The target was a type II toxin-antitoxin mRNA interferase toxin of the RelE/StbE family, from the Parcubacteria group: MLYRSSRFRRQWKRLSVRIRDEATARLEMLVRSEYDPLLNNHALSGKYAEYRSINVTNDFRIAYRRVPDGFYLIAVGTHSELYK

The starting design was a 94-residue minibinder: GYKKVEVNKNVTLFPKNDIFAIIDLEFAFTFDGDEPDVEIDINVEVYRDGSVEIDIEAENESGKVSKEEIEKFEKESLKVAEEAIKEILELLAQ

Predicted complex (target, then binder):
């Protein structure tokens, strides 16, 4: 199950079609195999200590956390947009 | 100030897990045009032990809104979130 925050939904709509297609493919990989090496999945810190980051492209990331029946997607964007 | 505010709230419950609920709030403030000038997202995680984590993000979409006004809108939005949190904590206490 993929849950999407309001922040994620708004950021998603602002993505170009190309980046959105790449992000869709990465989310499909995430659901099939959370720690697939191609995702470059790593833990976040600070206020996002319960969250993880996966790569979409070189500069785009998705931040997410585990919830009991799936994943909660909190944000998508470039590194600078996500981690002000 | 603003011409309108649009509010969307979504609550997801996990009745038997450490994370009890996620509250997702979106506020869109429009001053004088057809598109929002400021958008505020509040994400709340309510845990079974009663602890609460709040994440708030603001976007100055038009660039026309002062930092002070955005902070005011954040405070207004947080009051709505606090009411939603209280409701969820009451459910948890049952």
């Amino acid at each position: 199950m993929l849950y999407r925050s309001s922040r994620f939904r708004r950021q998603w709509k602002r993505l170009s079609v190309r980046i959105r297609d790449e992000a869709t493919a990465r989310l499909e990989m995430l659901v099939r195999s959370e720690y697939d090496p191609l995702l470059n999945n790593h833990a976040l810190s600070g206020k996002y200590a319960e969250y993880r980051s996966i790569n979409v492209t070189n500069d785009f990331r998705i931040a997410y956390r585990r919830v009991p029946d799936g994943f909660y997607l909190i944000a998508v964007g470039t590194h600078s947009e996500l981690y002000k | 100030g603003y011409k309108k505010v649009e509010v969307n709230k979504n609550v997801t419950l996990f009745p038997k897990n450490d994370i009890f609920a996620i509250i997702d709030l979106e506020f869109a403030f429009t001053f004088d045009g057809d598109e929002p000038d400021v958008e505020i997202d509040i994400n709340v995680e309510v845990y079974r032990d009663g602890s609460v984590e709040i994440d708030i993000e603001a976007e100055n979409e038009s660039g026309k809104v002062s930092k002070e006004e955005i902070e005011k809108f954040e405070k207004e939005s947080l009051k709505v979130a606090e009411e939603a949190i209280k409701e969820i904590l009451e459910l948890l206490a049952q």

The binder laid a four-stranded sheet across the site. On the target, Tyr3, Val67, Pro68 and Tyr72 formed a largely nonpolar patch, while a helix presented Ser6, Arg7, Arg10 and Arg14. The target's Lys47, Tyr48, Tyr51 and Arg65 met the binder's third and fourth strands.

All structures and binding outcomes described here were predicted by computation, and none came from an experiment. Each trial mutated the best design so far, called the template, and was compared with it.

## Trial 1

F14L with E59H was predicted to impair binding severely. In the template, binder Phe14 rested against target Tyr3, Val67 and Pro68, and binder Glu59 formed a salt bridge with target Arg14. The variant could not be placed reliably, so the loss of either the ring or the charge may have been responsible.

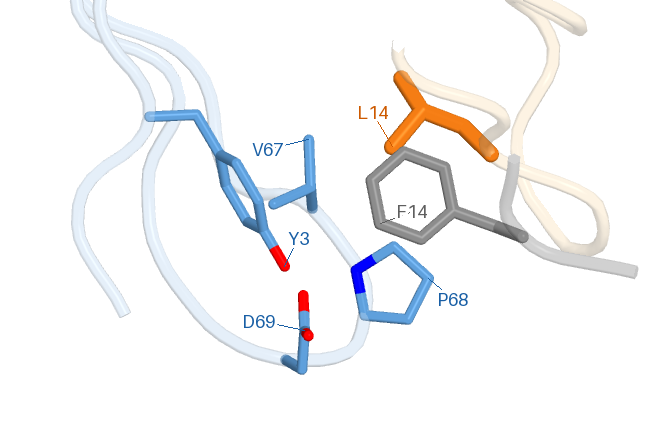
F14L near target Tyr3, Val67 and Pro68, with the old side chain in gray, the new one in orange and target residues in blue. These views use one predicted model apiece and draw its polar contacts as dashes; only those that persist from model to model count as bonds in the text.

## Trial 2

Together, I19R, E45D and E57R were predicted to impair binding. The template's Ile19 had touched target Pro68, its Glu45 had paired with target Arg65, and its Glu57 with target Lys47 and Lys84. No dependable pose emerged, but two added arginines plausibly clashed in charge with this basic surface.

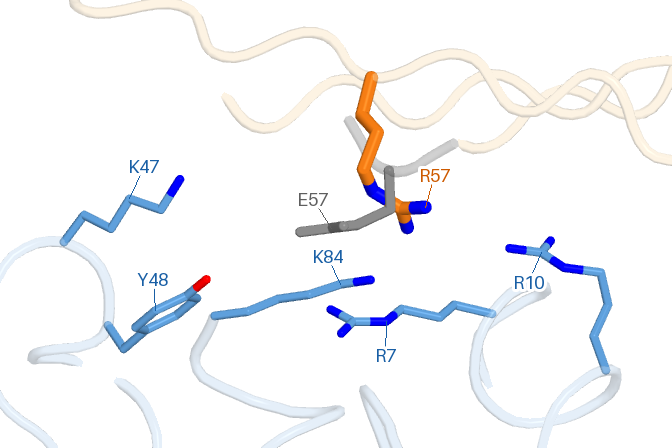
E57R beside target Arg7, Lys47 and Lys84.

## Trial 3

The mutations D24W, D41E and N43H were predicted to impair binding greatly. Binder Asp24 and Asp41 had hydrogen-bonded to the target helix at Ser6 and Arg7, and binder Asn43 to target Tyr72. The new contacts were uncertain, although tryptophan could hardly reproduce the bonds of a compact carboxylate.

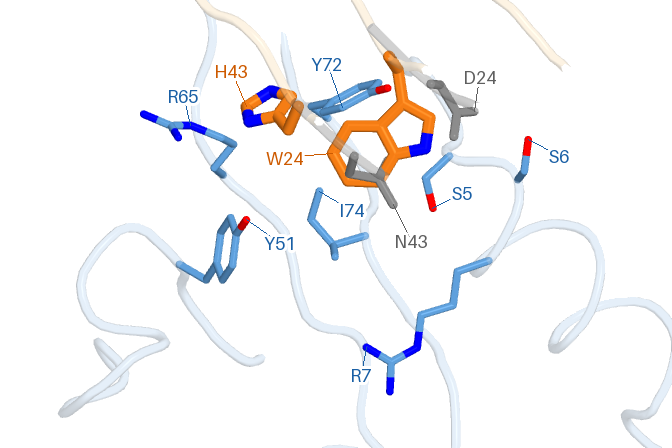
D24W and N43H with target Ser5, Ser6, Tyr72 and Ile74.

## Trial 4

Combining F14L, N17Q and E59D was predicted to impair binding sharply. Binder Phe14 and Asn17 had both touched target Pro68, and the shorter Asp59 may have fallen short of target Arg14. Without a trustworthy model of the complex, the cause remained open.

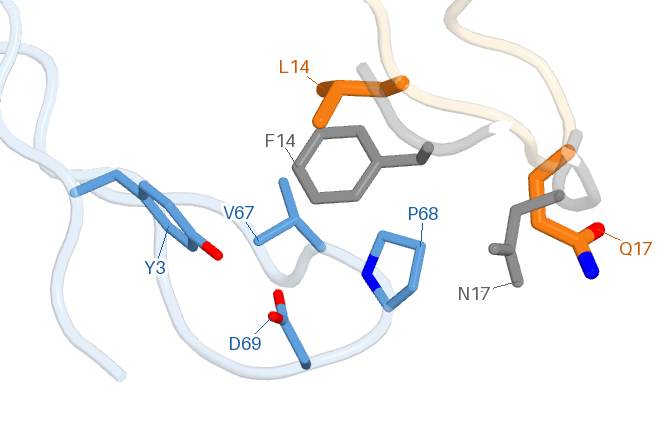
F14L and N17Q near target Tyr3, Val67 and Pro68.

## Trial 5

On its own, F14S was predicted to impair binding severely. The variant had no well-defined pose. A small polar serine could not be expected to cover target Tyr3, Val67 and Pro68 as phenylalanine had, suggesting that this patch needed a large nonpolar partner.

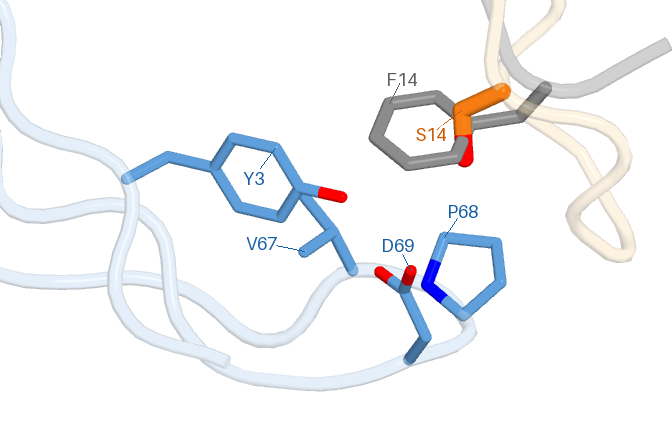
F14S, laid onto the template's pose, with target Tyr3, Val67 and Pro68.

## Trial 6

N43I was predicted to improve binding greatly, and the variant became the template. Binder residue 43 gave up its hydrogen bond to target Tyr72 but stayed against target Ile74, where a nonpolar side chain was probably cheaper to bury than an amide. Elsewhere, binder Asp55 and Glu57 gained hydrogen bonds to target Tyr51 and Tyr48, respectively, while binder Asp41 lost one to target Ser6.

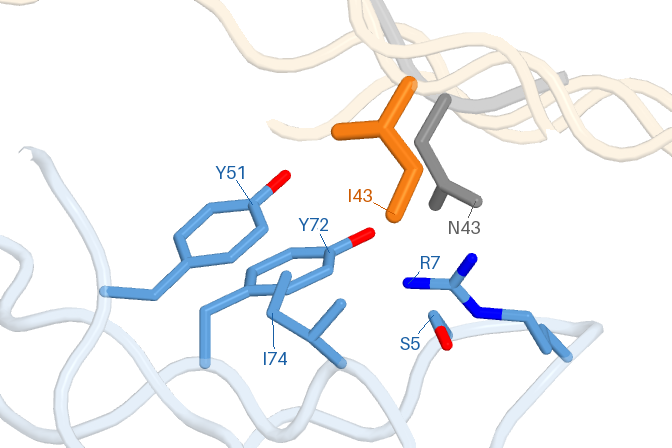
N43I beside target Tyr51, Tyr72 and Ile74.

## Trial 7

The pair I19E and E26L was predicted to impair binding strongly. Binder residue 19 traded its contact with target Pro68 for a salt bridge to target Arg65. Binder Leu26 still touched target Ser6 but could not pair with target Arg10 as glutamate had. The new bridge apparently did not offset these losses, which came with the separation of binder Asp55 from target Tyr51.

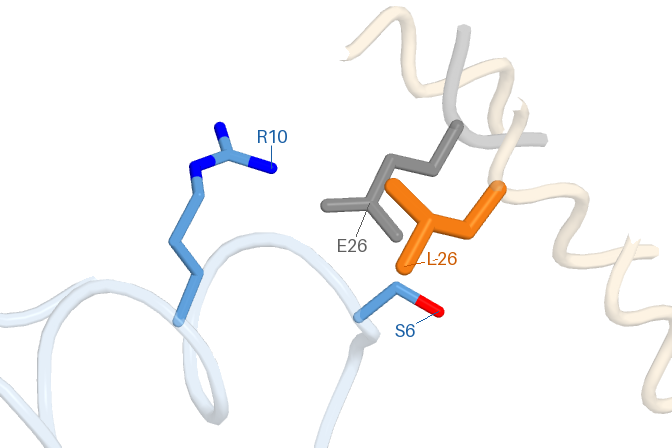
E26L with target Ser6 and Arg10.

## Trial 8

I22A, E57P and E59R were predicted to impair binding by a wide margin. In the template, these positions had engaged target Tyr72, Lys47 and the Arg10/Arg14 pair, respectively. The variant's placement was unresolved. Reduced nonpolar contact, a proline within a strand and a charge reversal facing arginines were all possible causes.

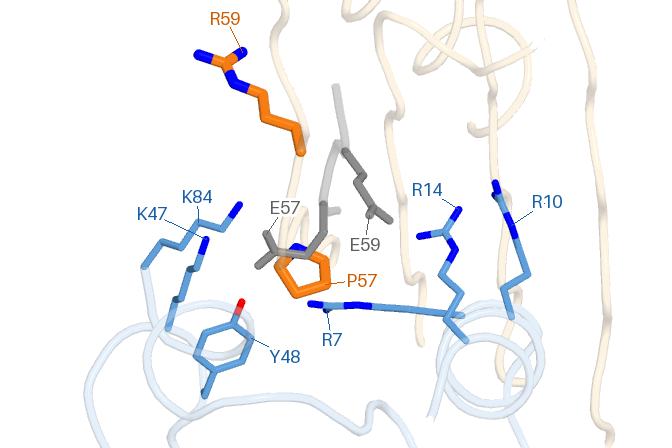
E57P and E59R near target Arg7, Arg10, Arg14 and Lys47.

## Trial 9

The single mutation D24L was predicted to impair binding severely. Binder Asp24 had hydrogen-bonded to both the backbone and the side chain of target Ser6. Leucine's side chain can make neither bond, and no reliable pose was found, suggesting that the aspartate served as a polar anchor.

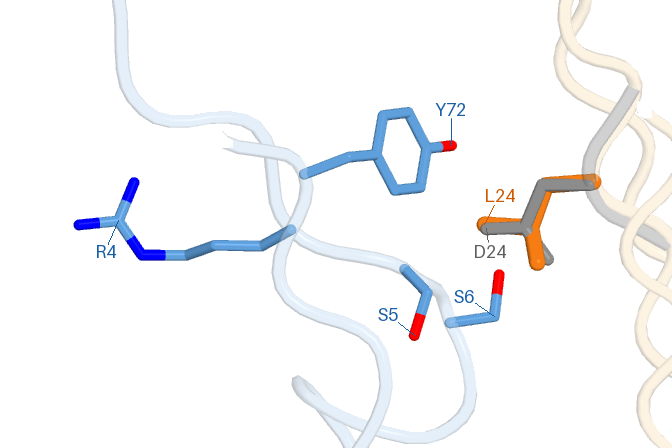
D24L, laid onto the template's pose, with target Ser5, Ser6 and Tyr72.

## Trial 10

E39Y with E57F was predicted to improve binding, and both mutations were carried forward. Binder Tyr39 remained against target Arg10, without the former salt bridges to Arg10 and Arg14. Binder Phe57 exchanged polar bonds with target Lys47 and Tyr48 for a seat among target Arg7, Tyr48 and Ile74, while binder Ile43 lost touch with Ile74. Aromatic packing may have outweighed the lost charge pairs.

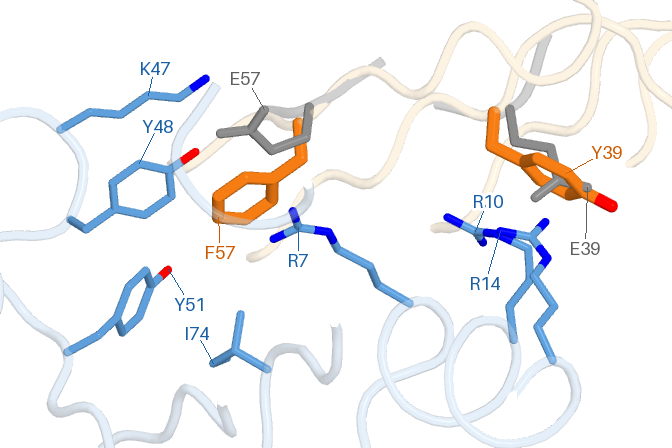
E57F and E39Y among target Arg7, Arg10, Tyr48 and Ile74.

## Trial 11

With E45D, binding was predicted to stay about the same, and the template was retained. Like glutamate, binder Asp45 formed a salt bridge with target Arg65 and lay near the like-charged target Glu50. The shorter side chain no longer packed against Arg65, apparently at little cost.

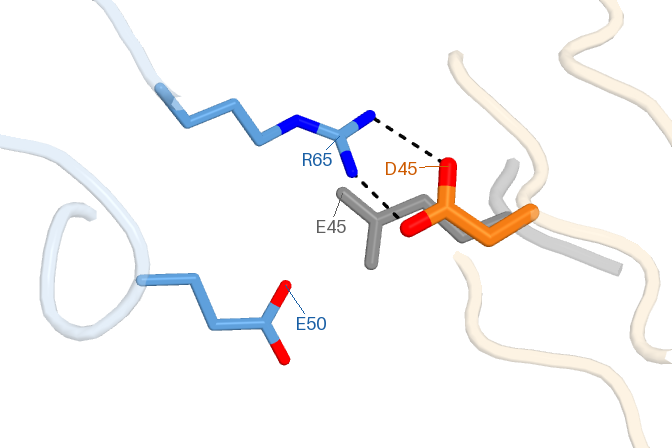
E45D with target Glu50 and Arg65.

## Trial 12

Introducing I22L and E59Y was predicted to impair binding greatly. Binder Leu22 preserved the contact with target Tyr72. Binder Tyr59 packed against and hydrogen-bonded to target Arg7, in place of salt bridges to target Arg10 and Arg14. Losing those bridges seemed the likelier cause, although neither mutation was tested alone.

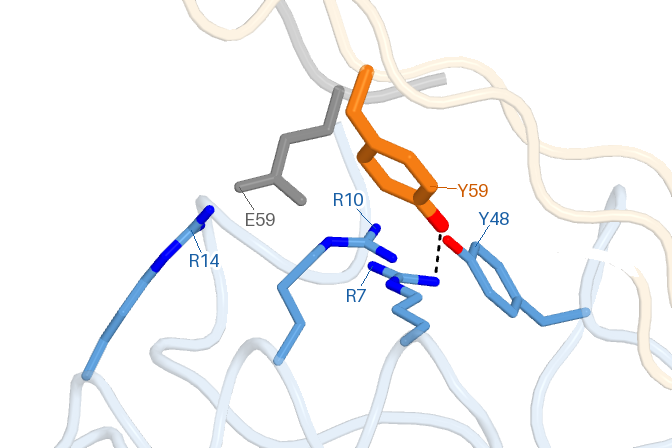
E59Y near target Arg7, Arg10 and Arg14.

## Trial 13

Y39E and E45Q were predicted to leave binding essentially unchanged, and neither was kept. Binder Glu39 recovered a salt bridge with target Arg10, while binder Gln45 replaced its bridge to target Arg65 with hydrogen bonds to Arg65 and Tyr51. Unless opposing effects cancelled, neither the ring at 39 nor the charge at 45 was essential.

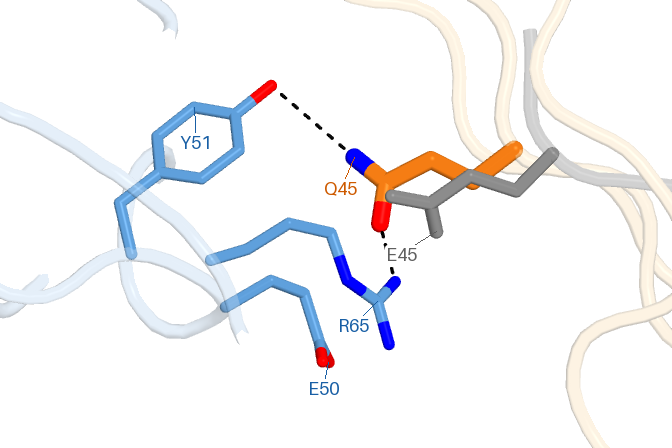
E45Q beside target Glu50, Tyr51 and Arg65.

## Trial 14

I56K was predicted to have little effect on binding, so the template stood. Binder Ile56 had only grazed target Lys47, and the lysine replacing it made no consistent contact, as expected for a position peripheral to the interface.

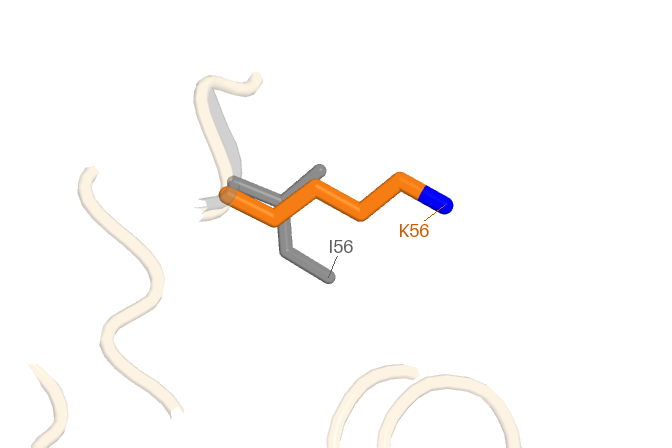
I56K, with no target residue close enough to be drawn.

## Trial 15

As a set, D24I, Y39T and D55E were predicted to impair binding strongly. The binder shifted: its Ile24 lay against target Tyr3 and Tyr72, its Thr39 scarcely reached target Arg10, and its Glu55 left target Tyr51 for Glu50 and Arg65. Binder Phe14 also slipped off target Tyr3 and Val67. Loss of the hydrogen bonds to target Ser6 may have allowed the shift, consistent with the D24L result.

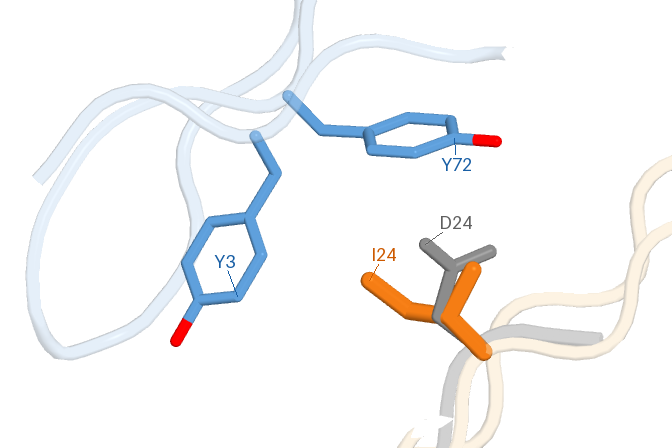
D24I with target Tyr3 and Tyr72, the old binder laid onto the new pose.

## Trial 16

F14W, N17G and E45V were together predicted to improve binding, giving a new template. Binder Trp14 kept the contacts with target Tyr3, Val67 and Pro68, extended to Tyr72 and hydrogen-bonded to Asp69. Binder Gly17 largely released target Pro68. Binder Val45 still lay against target Arg65, whose salt bridge passed to binder Glu53. The larger ring offered a plausible explanation, but its contribution was not isolated.

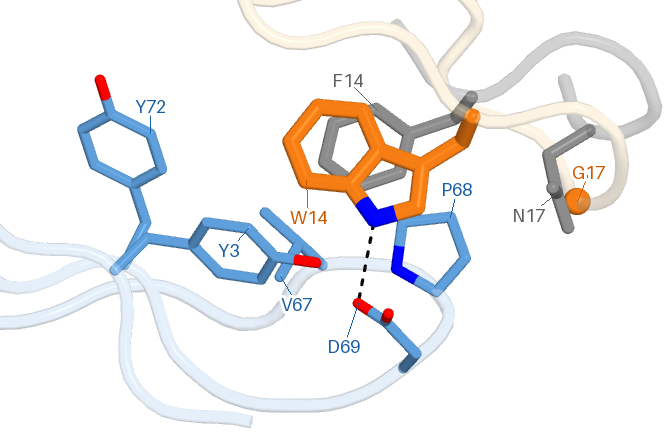
F14W and N17G with target Tyr3, Val67, Pro68, Asp69 and Tyr72.

## Trial 17

For E26Q with D55Y, binding was predicted to hold steady, and the template remained. Binder Gln26 met target Arg10 through a hydrogen bond instead of a salt bridge. Binder Tyr55 lost the hydrogen bond to target Tyr51 but contacted both that ring and target Tyr48. The exchanges appeared roughly even.

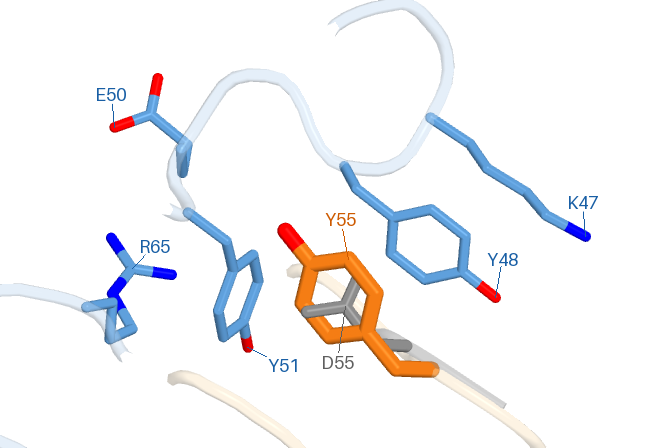
D55Y near target Tyr48 and Tyr51.

## Trial 18

W14Y and D41W were predicted to make little difference to binding and were not adopted. Binder Tyr14 still covered target Tyr3, Val67 and Pro68, though without the Tyr72 contact or the hydrogen bond to Asp69. Binder Trp41 spread over target Ser6, Arg7 and Arg10, perhaps compensating for the salt bridges that Arg10 lost with binder residues 41 and 59.

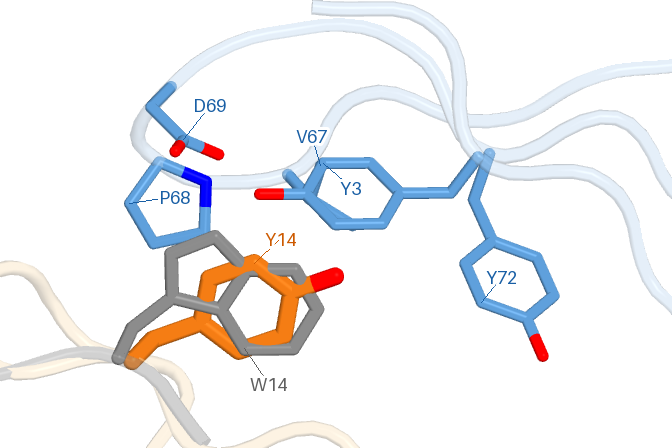
W14Y beside target Tyr3, Val67, Pro68 and Asp69.

## Final design and target preferences

The best design came from trial 16: GYKKVEVNKNVTLWPKGDIFAIIDLEFAFTFDGDEPDVYIDIIVVVYRDGSVEIDIFAENESGKVSKEEIEKFEKESLKVAEEAIKEILELLAQ

It carried F14W, N17G, E39Y, N43I, E45V and E57F, which together were predicted to improve binding greatly over the start.

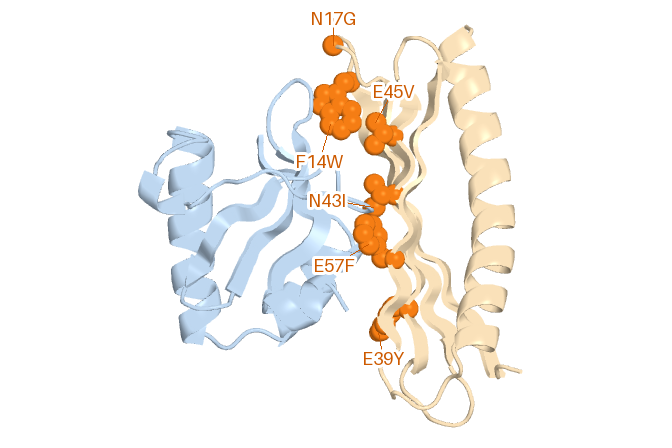
The final complex, with the target in pale blue, the binder in pale orange and side chains that differ from the start as orange spheres.

The predictions favored an aromatic residue at binder position 14, over target Tyr3, Val67 and Pro68, and an aspartate at binder position 24, bonded to target Ser6. They strongly preferred isoleucine to asparagine at binder position 43, although the final contacts, which lacked its link to target Ile74, did not explain why. Evidence from combined mutations also supported binder Phe57 against target Arg7 and Tyr48, binder Ile19 against target Pro68, and binder Glu59 facing target Arg10 and Arg14.

Binder positions 39, 41, 45, 55 and 56 were more permissive, and position 26 accepted a glutamine that still bonded to target Arg10. The predictions disfavored serine at 14 and nonpolar residues at 24, and, less certainly, leucine at 14 or 26 and arginines facing the basic surface. Overall, they favored a sheet that combined nonpolar and aromatic packing with acidic side chains directed at the target's helix.